The target is D-alanine--poly(phosphoribitol) ligase subunit 2, from Actinomycetes.

Target sequence: MTTSSNRPAPESTGDPGTVQTDLLRFLEKRTGRVWATDADVFGTGGLSSLFAMELVVHLERTYGISVRGADLRMENFRTVLQMAALVERLRPPASGGPGA

Starting binder sequence: SSKEERRRAVESMRKFYRFLKKKGLIASDDSIIAIAFRELKERIENGEKDVEYWRRFRKTLAERYGIDEEELEREEKKKR

This is the structural model for those sequences.
Amino acid sequence: MTTSSNRPAPESTGDPGTVQTDLLRFLEKRTGRVWATDADVFGTGGLSSLFAMELVVHLERTYGISVRGADLRMENFRTVLQMAALVERLRPPASGGPGA
Amino acid sequence: SSKEERRRAVESMRKFYRFLKKKGLIASDDSIIAIAFRELKERIENGEKDVEYWRRFRKTLAERYGIDEEELEREEKKKR
């Protein structure tokens, strides 16, 4: 938990730490390995780019987002940090709740 | 045979990839879809992956984008 210094402004609406934790758990279950949030999961991490499409489906299903077009760049899926940032960018804003 | 299955799978991959490009679903060569297609096609041609991986990958994409086989066939014929 002391590694939050990687994000100079982690206090945005939504909860990117939860997305990161979810993704780390997902990757550990699928690979049997523990991953750092900044580890390259495909290059030095050794996962096939075929697995990347499974990550896309997982993100879409879990967070109710749609990843399309230019957002399907490999770079957006290379690390847990990058995937979490993608999710936050594509998520509907939650700050405009009704009755507030 | 397995060679025949691999050849048919590669042809199916080529058709599906072309359809995705026509629909604007592959924006560039660094798209995760484009990279996965190239990797899977090469591995199937070399006998390194089962044709079943292509079937699962295609099913995933088709479900994700709402594509059915009849639509894909119709789009291919319009290209004559």

All structures and binding effects described here are computed predictions, not measurements.

## Trial 1

How would you characterise the impact of p.Glu4Ala + p.Thr60Val + p.Arg64Lys on the bound state?

It is predicted to be stabilised, so this design replaces the starting binder as the parent. In binder helix 3, Thr60 only grazes the target's Val57, whereas the nonpolar Val60 packs against Met53. Lys64 keeps the arginine's salt bridge to target Glu60, adds a hydrogen bond to the Val67 backbone and rests on Leu72. Position 4, in helix 1, has no steady contact either way. The helix 3 gains plausibly outweigh the loss of binder Asp30's salt bridge to Arg73 and binder Leu40's packing on Leu50, though neither change is tested alone.

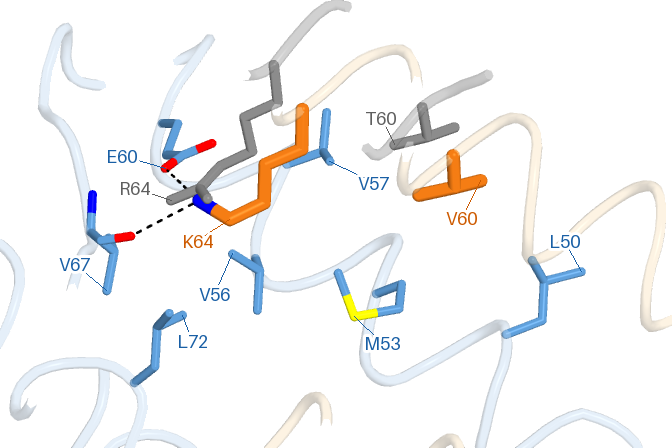
Changes p.Arg64Lys and p.Thr60Val near target Met53, Glu60, Val67 and Leu72, with old side chains gray, new ones orange and target residues blue. Throughout, dashed lines are the polar contacts of just the one model drawn; the discussion ignores those that don't recur across predictions.

## Trial 2

What is the binding outcome of p.Ile33Ala + p.Ala36Ser + p.Arg56Leu?

A large predicted reduction, and the parent stays. In the parent's helix 2, Ile33 lies against target Met53 and Leu72, and Ala36 against Ser49, while Arg56 in helix 3 just brushes Leu50. The variant cannot be placed on the target with confidence, so its contacts are unknown. Removing nonpolar bulk at position 33 is a possible cause, but the three changes cannot be separated.

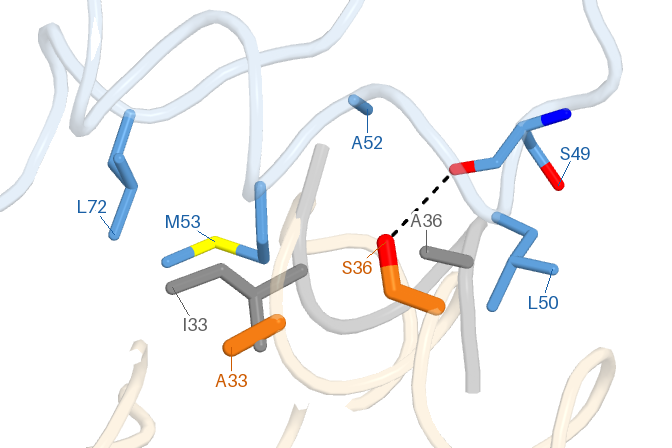
Changes p.Ala36Ser and p.Ile33Ala beside target Ser49, Met53 and Leu72.

## Trial 3

What would you expect if p.Leu40Gln were applied to the binder?

Expect weaker binding, so the change is dropped. Leu40, in binder helix 2, has only marginal contact with target Ser49. Glutamine skims Ser48, Ser49 and Leu50 without forming a hydrogen bond, and binder Ile33 loses its packing on Leu72. The polar amide seems to gain nothing that would offset that loss.

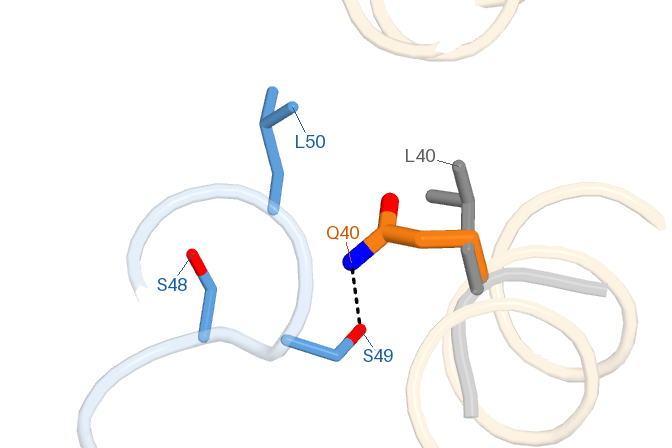
Change p.Leu40Gln beside target Ser48, Ser49 and Leu50.

## Trial 4

What is p.Arg56Lys likely to do to binding?

Likely very little, and the parent is retained. This helix 3 position goes from brushing target Leu50 to packing against it, and binder Lys64 gains contact with Met53. Both side chains are long and positive, and neither forms a salt bridge to the target here. The extra contacts bring no clear predicted benefit.

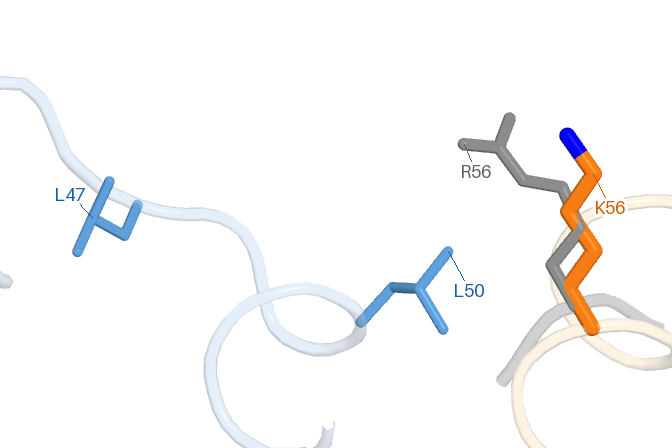
Change p.Arg56Lys near target Leu47 and Leu50.

## Trial 5

Will the target be bound less tightly after p.Ala27Tyr + p.Ile32Trp?

Yes, far less tightly by prediction, and both changes are discarded. The parent's loop residue Ala27 rests on target Gly69. Ile32, in helix 2, nestles among target Phe42, Ala52, Val56, Leu72, Met74 and Phe77, and forms a backbone hydrogen bond with Leu72. No reliable bound arrangement emerges for the variant. Tryptophan may be too large for that hydrophobic pocket, although the bulky tyrosine could also contribute.

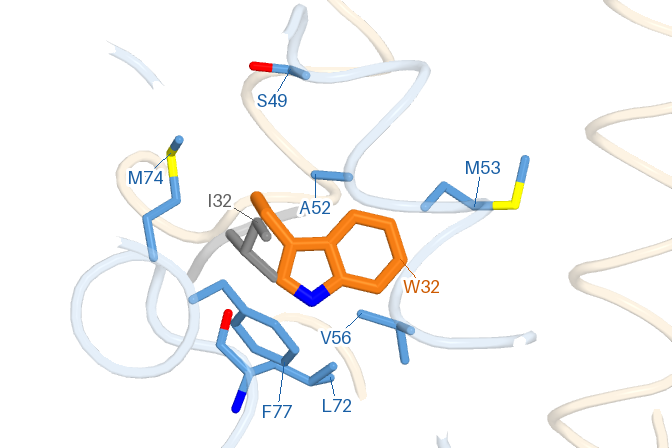
Change p.Ile32Trp among target Ala52, Val56, Leu72, Met74 and Phe77.

## Trial 6

Assume p.Arg56Phe + p.Phe57Tyr were introduced. Is binding predicted to drop?

Yes, it is predicted to drop, so the parent stands. In binder helix 3, Phe56 gives up the arginine's faint contact with target Leu50. Tyr57 still lies on Met53, but trades the phenylalanine's packing on Leu50 for a hydrogen bond to that residue's backbone. Elsewhere, binder Leu40 gains Leu50 and Ala36 loses Ser49. The new hydrogen bond may not repay the cost of taking a hydroxyl out of water, but either change could be responsible.

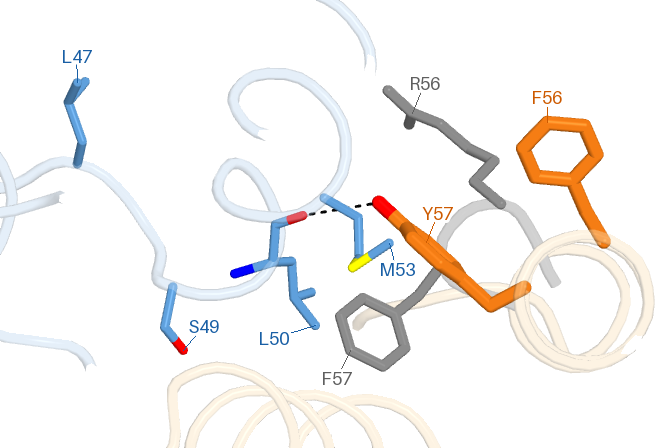
Changes p.Phe57Tyr and p.Arg56Phe near target Ser49, Leu50 and Met53.

## Trial 7

How does p.Leu61Ile affect the bound state?

The bound state is predicted to be stabilised, and this design becomes the parent. Leu61, in binder helix 3, hardly reaches target Met53, while isoleucine packs against it. The two side chains match in size and are both nonpolar, so the gain probably comes from shape: branching nearer the backbone appears to suit the methionine better.

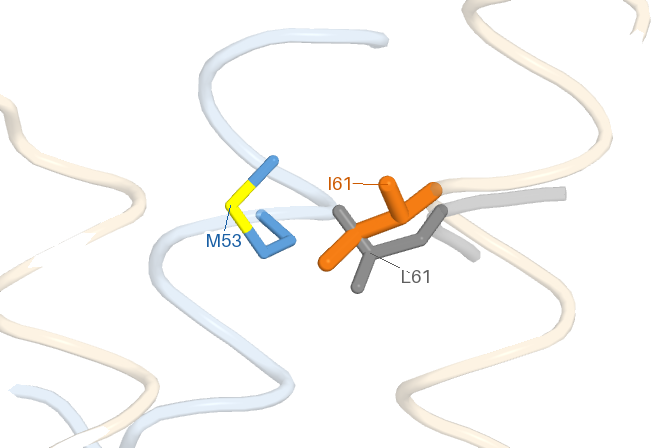
Change p.Leu61Ile beside target Met53.

## Trial 8

What binding outcome follows from p.Glu39Leu + p.Phe57Trp?

A large reduction is predicted, and neither change is kept. Glu39, in binder helix 2, hydrogen-bonds to the side chain and backbone of target Ser49, which a leucine side chain cannot do. Phe57 covers Ser49, Leu50 and Met53, whereas the larger tryptophan only grazes Met53. Binder Leu40 and Arg43 pick up Leu50, but Arg56 loses it, Ala36 loses Ser49, and Ile32 exchanges Val56 for Met53. This shuffling suggests a poorer overall fit, without singling out either change.

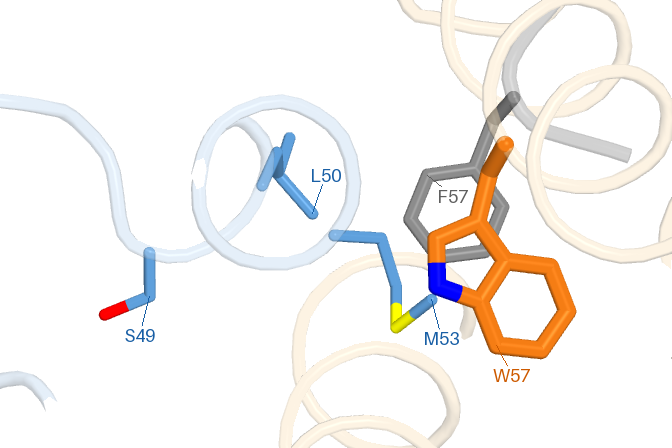
Change p.Phe57Trp near target Ser49, Leu50 and Met53.

## Trial 9

What would you expect if p.Arg56Lys were applied to the present parent, which carries Ile61?

Expect weaker binding, and the parent is unchanged. Binder Arg56 now packs on target Leu50, and lysine makes no lasting contact in its place. Binder Glu39 gains a hydrogen bond to Ser48 and Leu40 gains Leu50, apparently without compensating. The change was about neutral in trial 4, perhaps because the arginine then had little contact to lose.

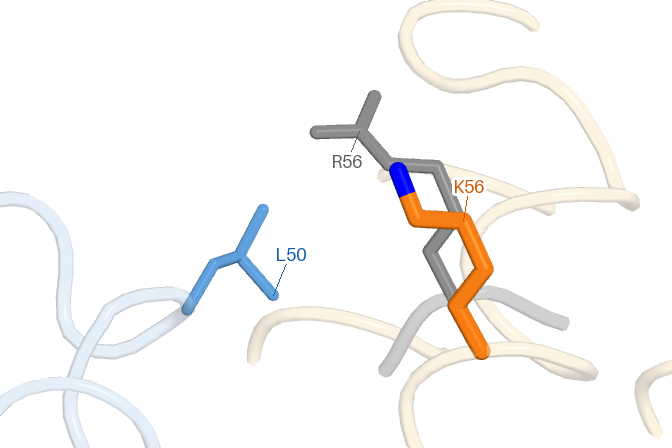
Change p.Arg56Lys beside target Leu50.

## Trial 10

What are p.Leu25His + p.Ala27Val likely to do to binding?

They are predicted to enhance it, and both enter the new parent. They sit in the binder loop before helix 2. His25 brushes target Leu72 just as leucine does, and Val27 rests on Gly69 just as alanine does. Valine offers a little more nonpolar surface, but the contacts do not explain the gain.

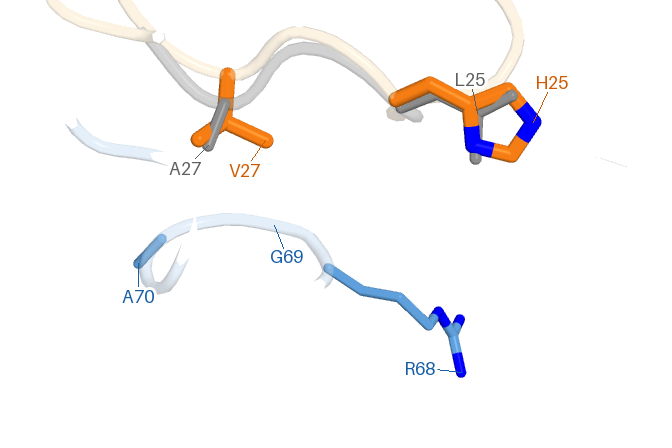
Changes p.Ala27Val and p.Leu25His near target Arg68, Gly69 and Ala70.

## Trial 11

Will the target be held less tightly after p.Asp29Glu + p.Ala36Leu?

Yes, much less tightly in the model, so the parent remains. Binder loop position 29 has no steady target contact with either acid. In helix 2, Leu36 extends from target Ser49 to Leu50 and Met53, but loses the alanine's backbone hydrogen bond to Ser49. Binder Asp30 loses its backbone bond to Met74, and Ile32 leaves Ala52 and Val56. New packing of binder Ile32 on Arg73, Ile33 on Leu72 and Lys64 on Met53 does not rescue it. In this setting, the pair seems to unseat Ile32 from its pocket.

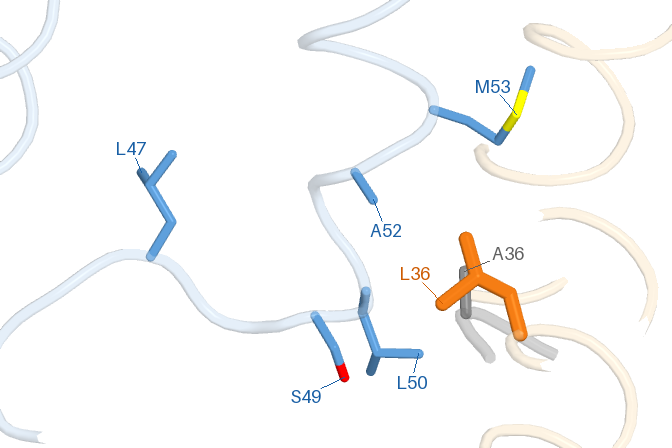
Change p.Ala36Leu near target Ser49, Leu50, Ala52 and Met53.

## Trial 12

Assume p.Tyr53Asp + p.Glu63Lys were introduced. Is a drop in binding predicted?

Yes, a drop is predicted, and both helix 3 changes are set aside. Binder Tyr53 packs on target Leu50 and hydrogen-bonds to Ser48 and the Leu50 backbone. The short, charged aspartate does none of this, and binder Glu39 also loses its bond to Ser49. Lys63 abandons the glutamate's slight contact with target Arg61, whose charge it now shares. The tyrosine looks like the greater loss, though it is not tested alone.

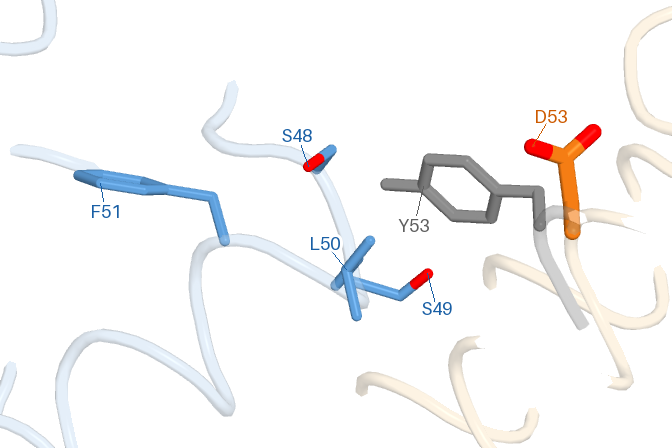
Change p.Tyr53Asp near target Ser48, Ser49, Leu50 and Phe51.

## Trial 13

How would you describe the effect of p.Leu40Met + p.Phe57Gln + p.Val60Asn + p.Lys64Pro on the bound state?

It is predicted to be greatly destabilised, and the parent is kept. In binder helix 3, the polar Gln57 and Asn60 both lose packing on target Met53, with Gln57 also losing Ser49. Pro64 rests on Val57 instead of Val56, forfeits the Glu60 salt bridge and Val67 hydrogen bond, and may distort the helix. Binder Tyr53 and Arg56 also let go of Leu50. In helix 2, Met40 trades a backbone bond to Ser49 for packing on Leu50, and Glu39 gains a bond to Ser48. The combined losses along helix 3 probably dominate.

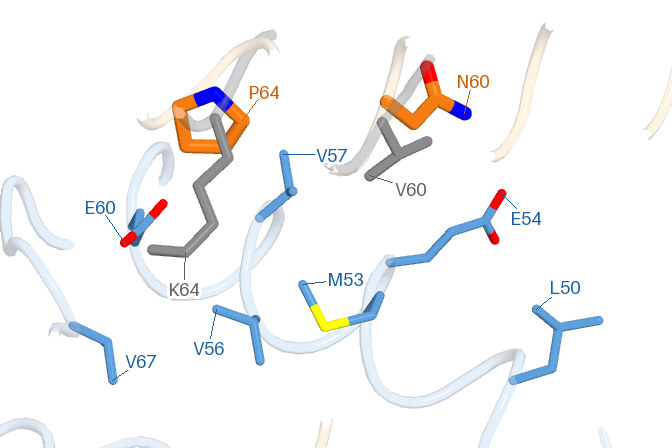
Changes p.Lys64Pro and p.Val60Asn near target Met53, Val57, Glu60 and Val67.

## Trial 14

What is the outcome of p.Ser31Phe for binding?

A large predicted reduction, so serine stays. Binder Ser31, in the loop before helix 2, lightly touches target Leu72, Arg73 and Met74. Phenylalanine packs on Gly69, Ala70, Leu72 and Arg73, and binder Ile33 gains Leu72. However, binder Val27 loses Gly69, and Tyr53 loses its hydrogen bond to the Leu50 backbone. The ring seems to win its contacts by displacing the binder elsewhere.

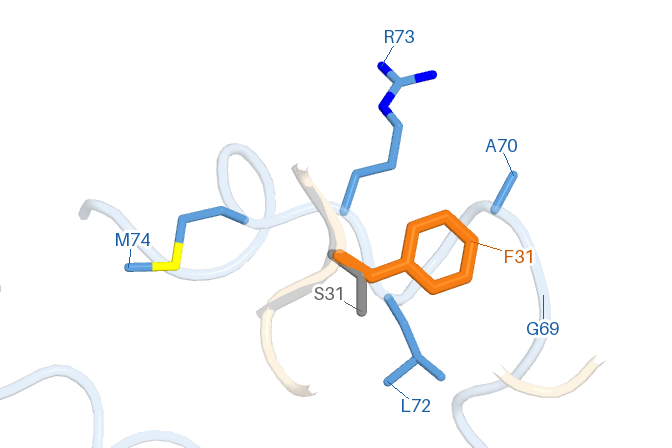
Change p.Ser31Phe near target Gly69, Ala70, Leu72, Arg73 and Met74.

## Trial 15

What would you expect from p.Ala36Leu + p.Glu39Ala + p.Arg43Gln + p.Arg56Ser?

Expect stronger binding, and all four changes pass into the new parent. In binder helix 2, Leu36 gives up a backbone bond to target Ser49 but packs on Ser49, Ala52 and Met53. Ala39 loses the glutamate's contact with Leu47 and hydrogen bond to Ser49. Both it and Gln43, which replaces an arginine with no steady contact, merely graze Ser49. In helix 3, Ser56 maintains packing on Leu50, and Glu63 gains a salt bridge to target Arg61.

Binder Ile32 loses Ala52 but, unlike in trial 11, keeps Val56. Smaller neighbours may make room for Leu36, although the absence of p.Asp29Glu could matter too.

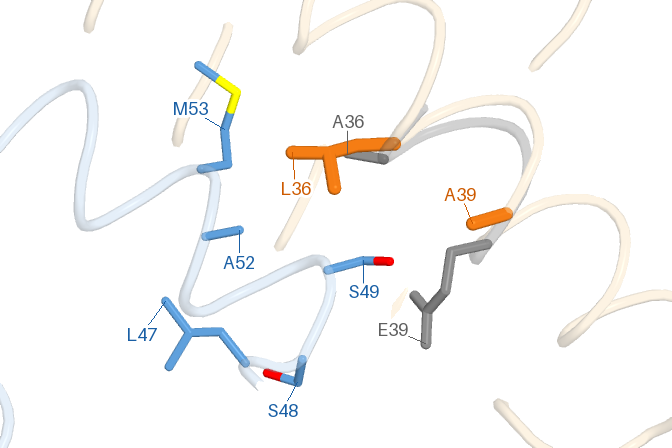
Changes p.Ala36Leu and p.Glu39Ala near target Leu47, Ser49, Ala52 and Met53.

## Trial 16

What is p.Asp30Asn likely to do to binding?

Likely nothing of note, and the parent keeps its aspartate. The neutral asparagine in this binder loop loses the salt bridge to target Arg73 but preserves the backbone hydrogen bond with Met74. The salt bridge therefore appears to add little, as is common for charge pairs exposed to water.

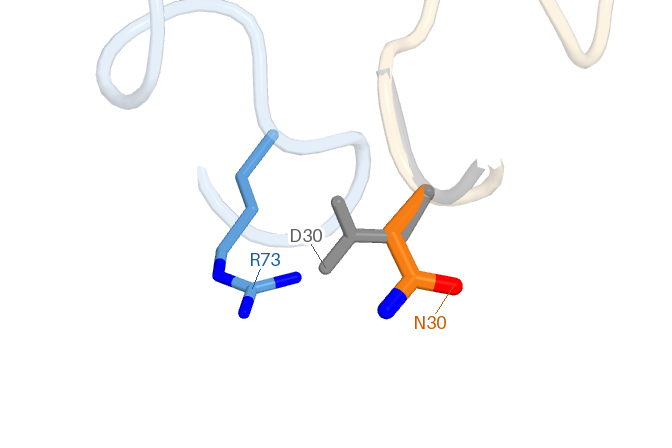
Change p.Asp30Asn beside target Arg73.

## What the target wants from a binder

The best design comes from trial 15 and combines the changes of trials 1, 7, 10 and 15. It has a confidently modelled interface and is predicted to bind far better than the starting binder.

Final binder sequence: SSKAERRRAVESMRKFYRFLKKKGHIVSDDSIIAILFRALKEQIENGEKDVEYWRSFRKVIAEKYGIDEEELEREEKKKR

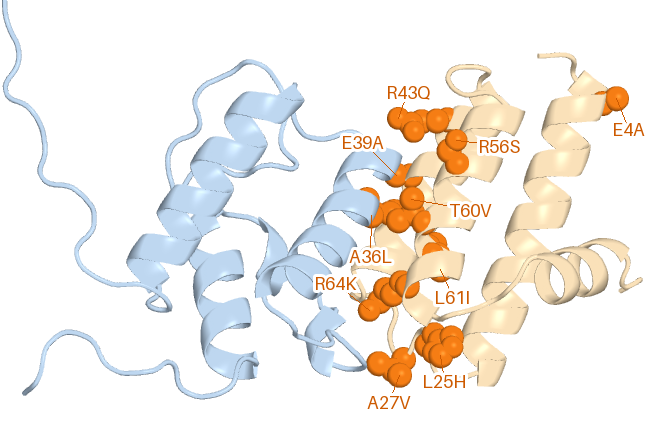
The whole final complex, with the target pale blue, the binder pale orange and side chains that differ from the start as orange spheres.

The predictions favor well-fitted nonpolar side chains at two sites. Binder Ile32 occupies the pocket of target Phe42, Val56, Leu72, Met74 and Phe77, with Ile35 also on Met74. Binder Ile33, Leu36, Phe57, Val60 and Ile61 surround target Met53. Of these, only Ile61 is shown to help by a single change, and Leu36 fares well only alongside changes at positions 39, 43 and 56.

Around these sites, the predictions favor backbone hydrogen bonds from binder positions 30 and 32 to target Met74 and Leu72, a modest side chain such as Val27 on Gly69, and Tyr53 both packing and hydrogen-bonding at Leu50. Binder Lys64 and Glu63 supply opposite charges to target Glu60 and Arg61, while the charge at binder position 30 looks dispensable.

The predictions disfavor phenylalanine at binder position 31 and glutamine at 40. Less certainly, since these changes come in groups, they argue against large aromatics at 27 and 32, trimming Ile33, replacing Tyr53 or Phe57, a polar residue at 60 and proline at 64. Added contacts are best avoided when they pull the rest of the binder out of place.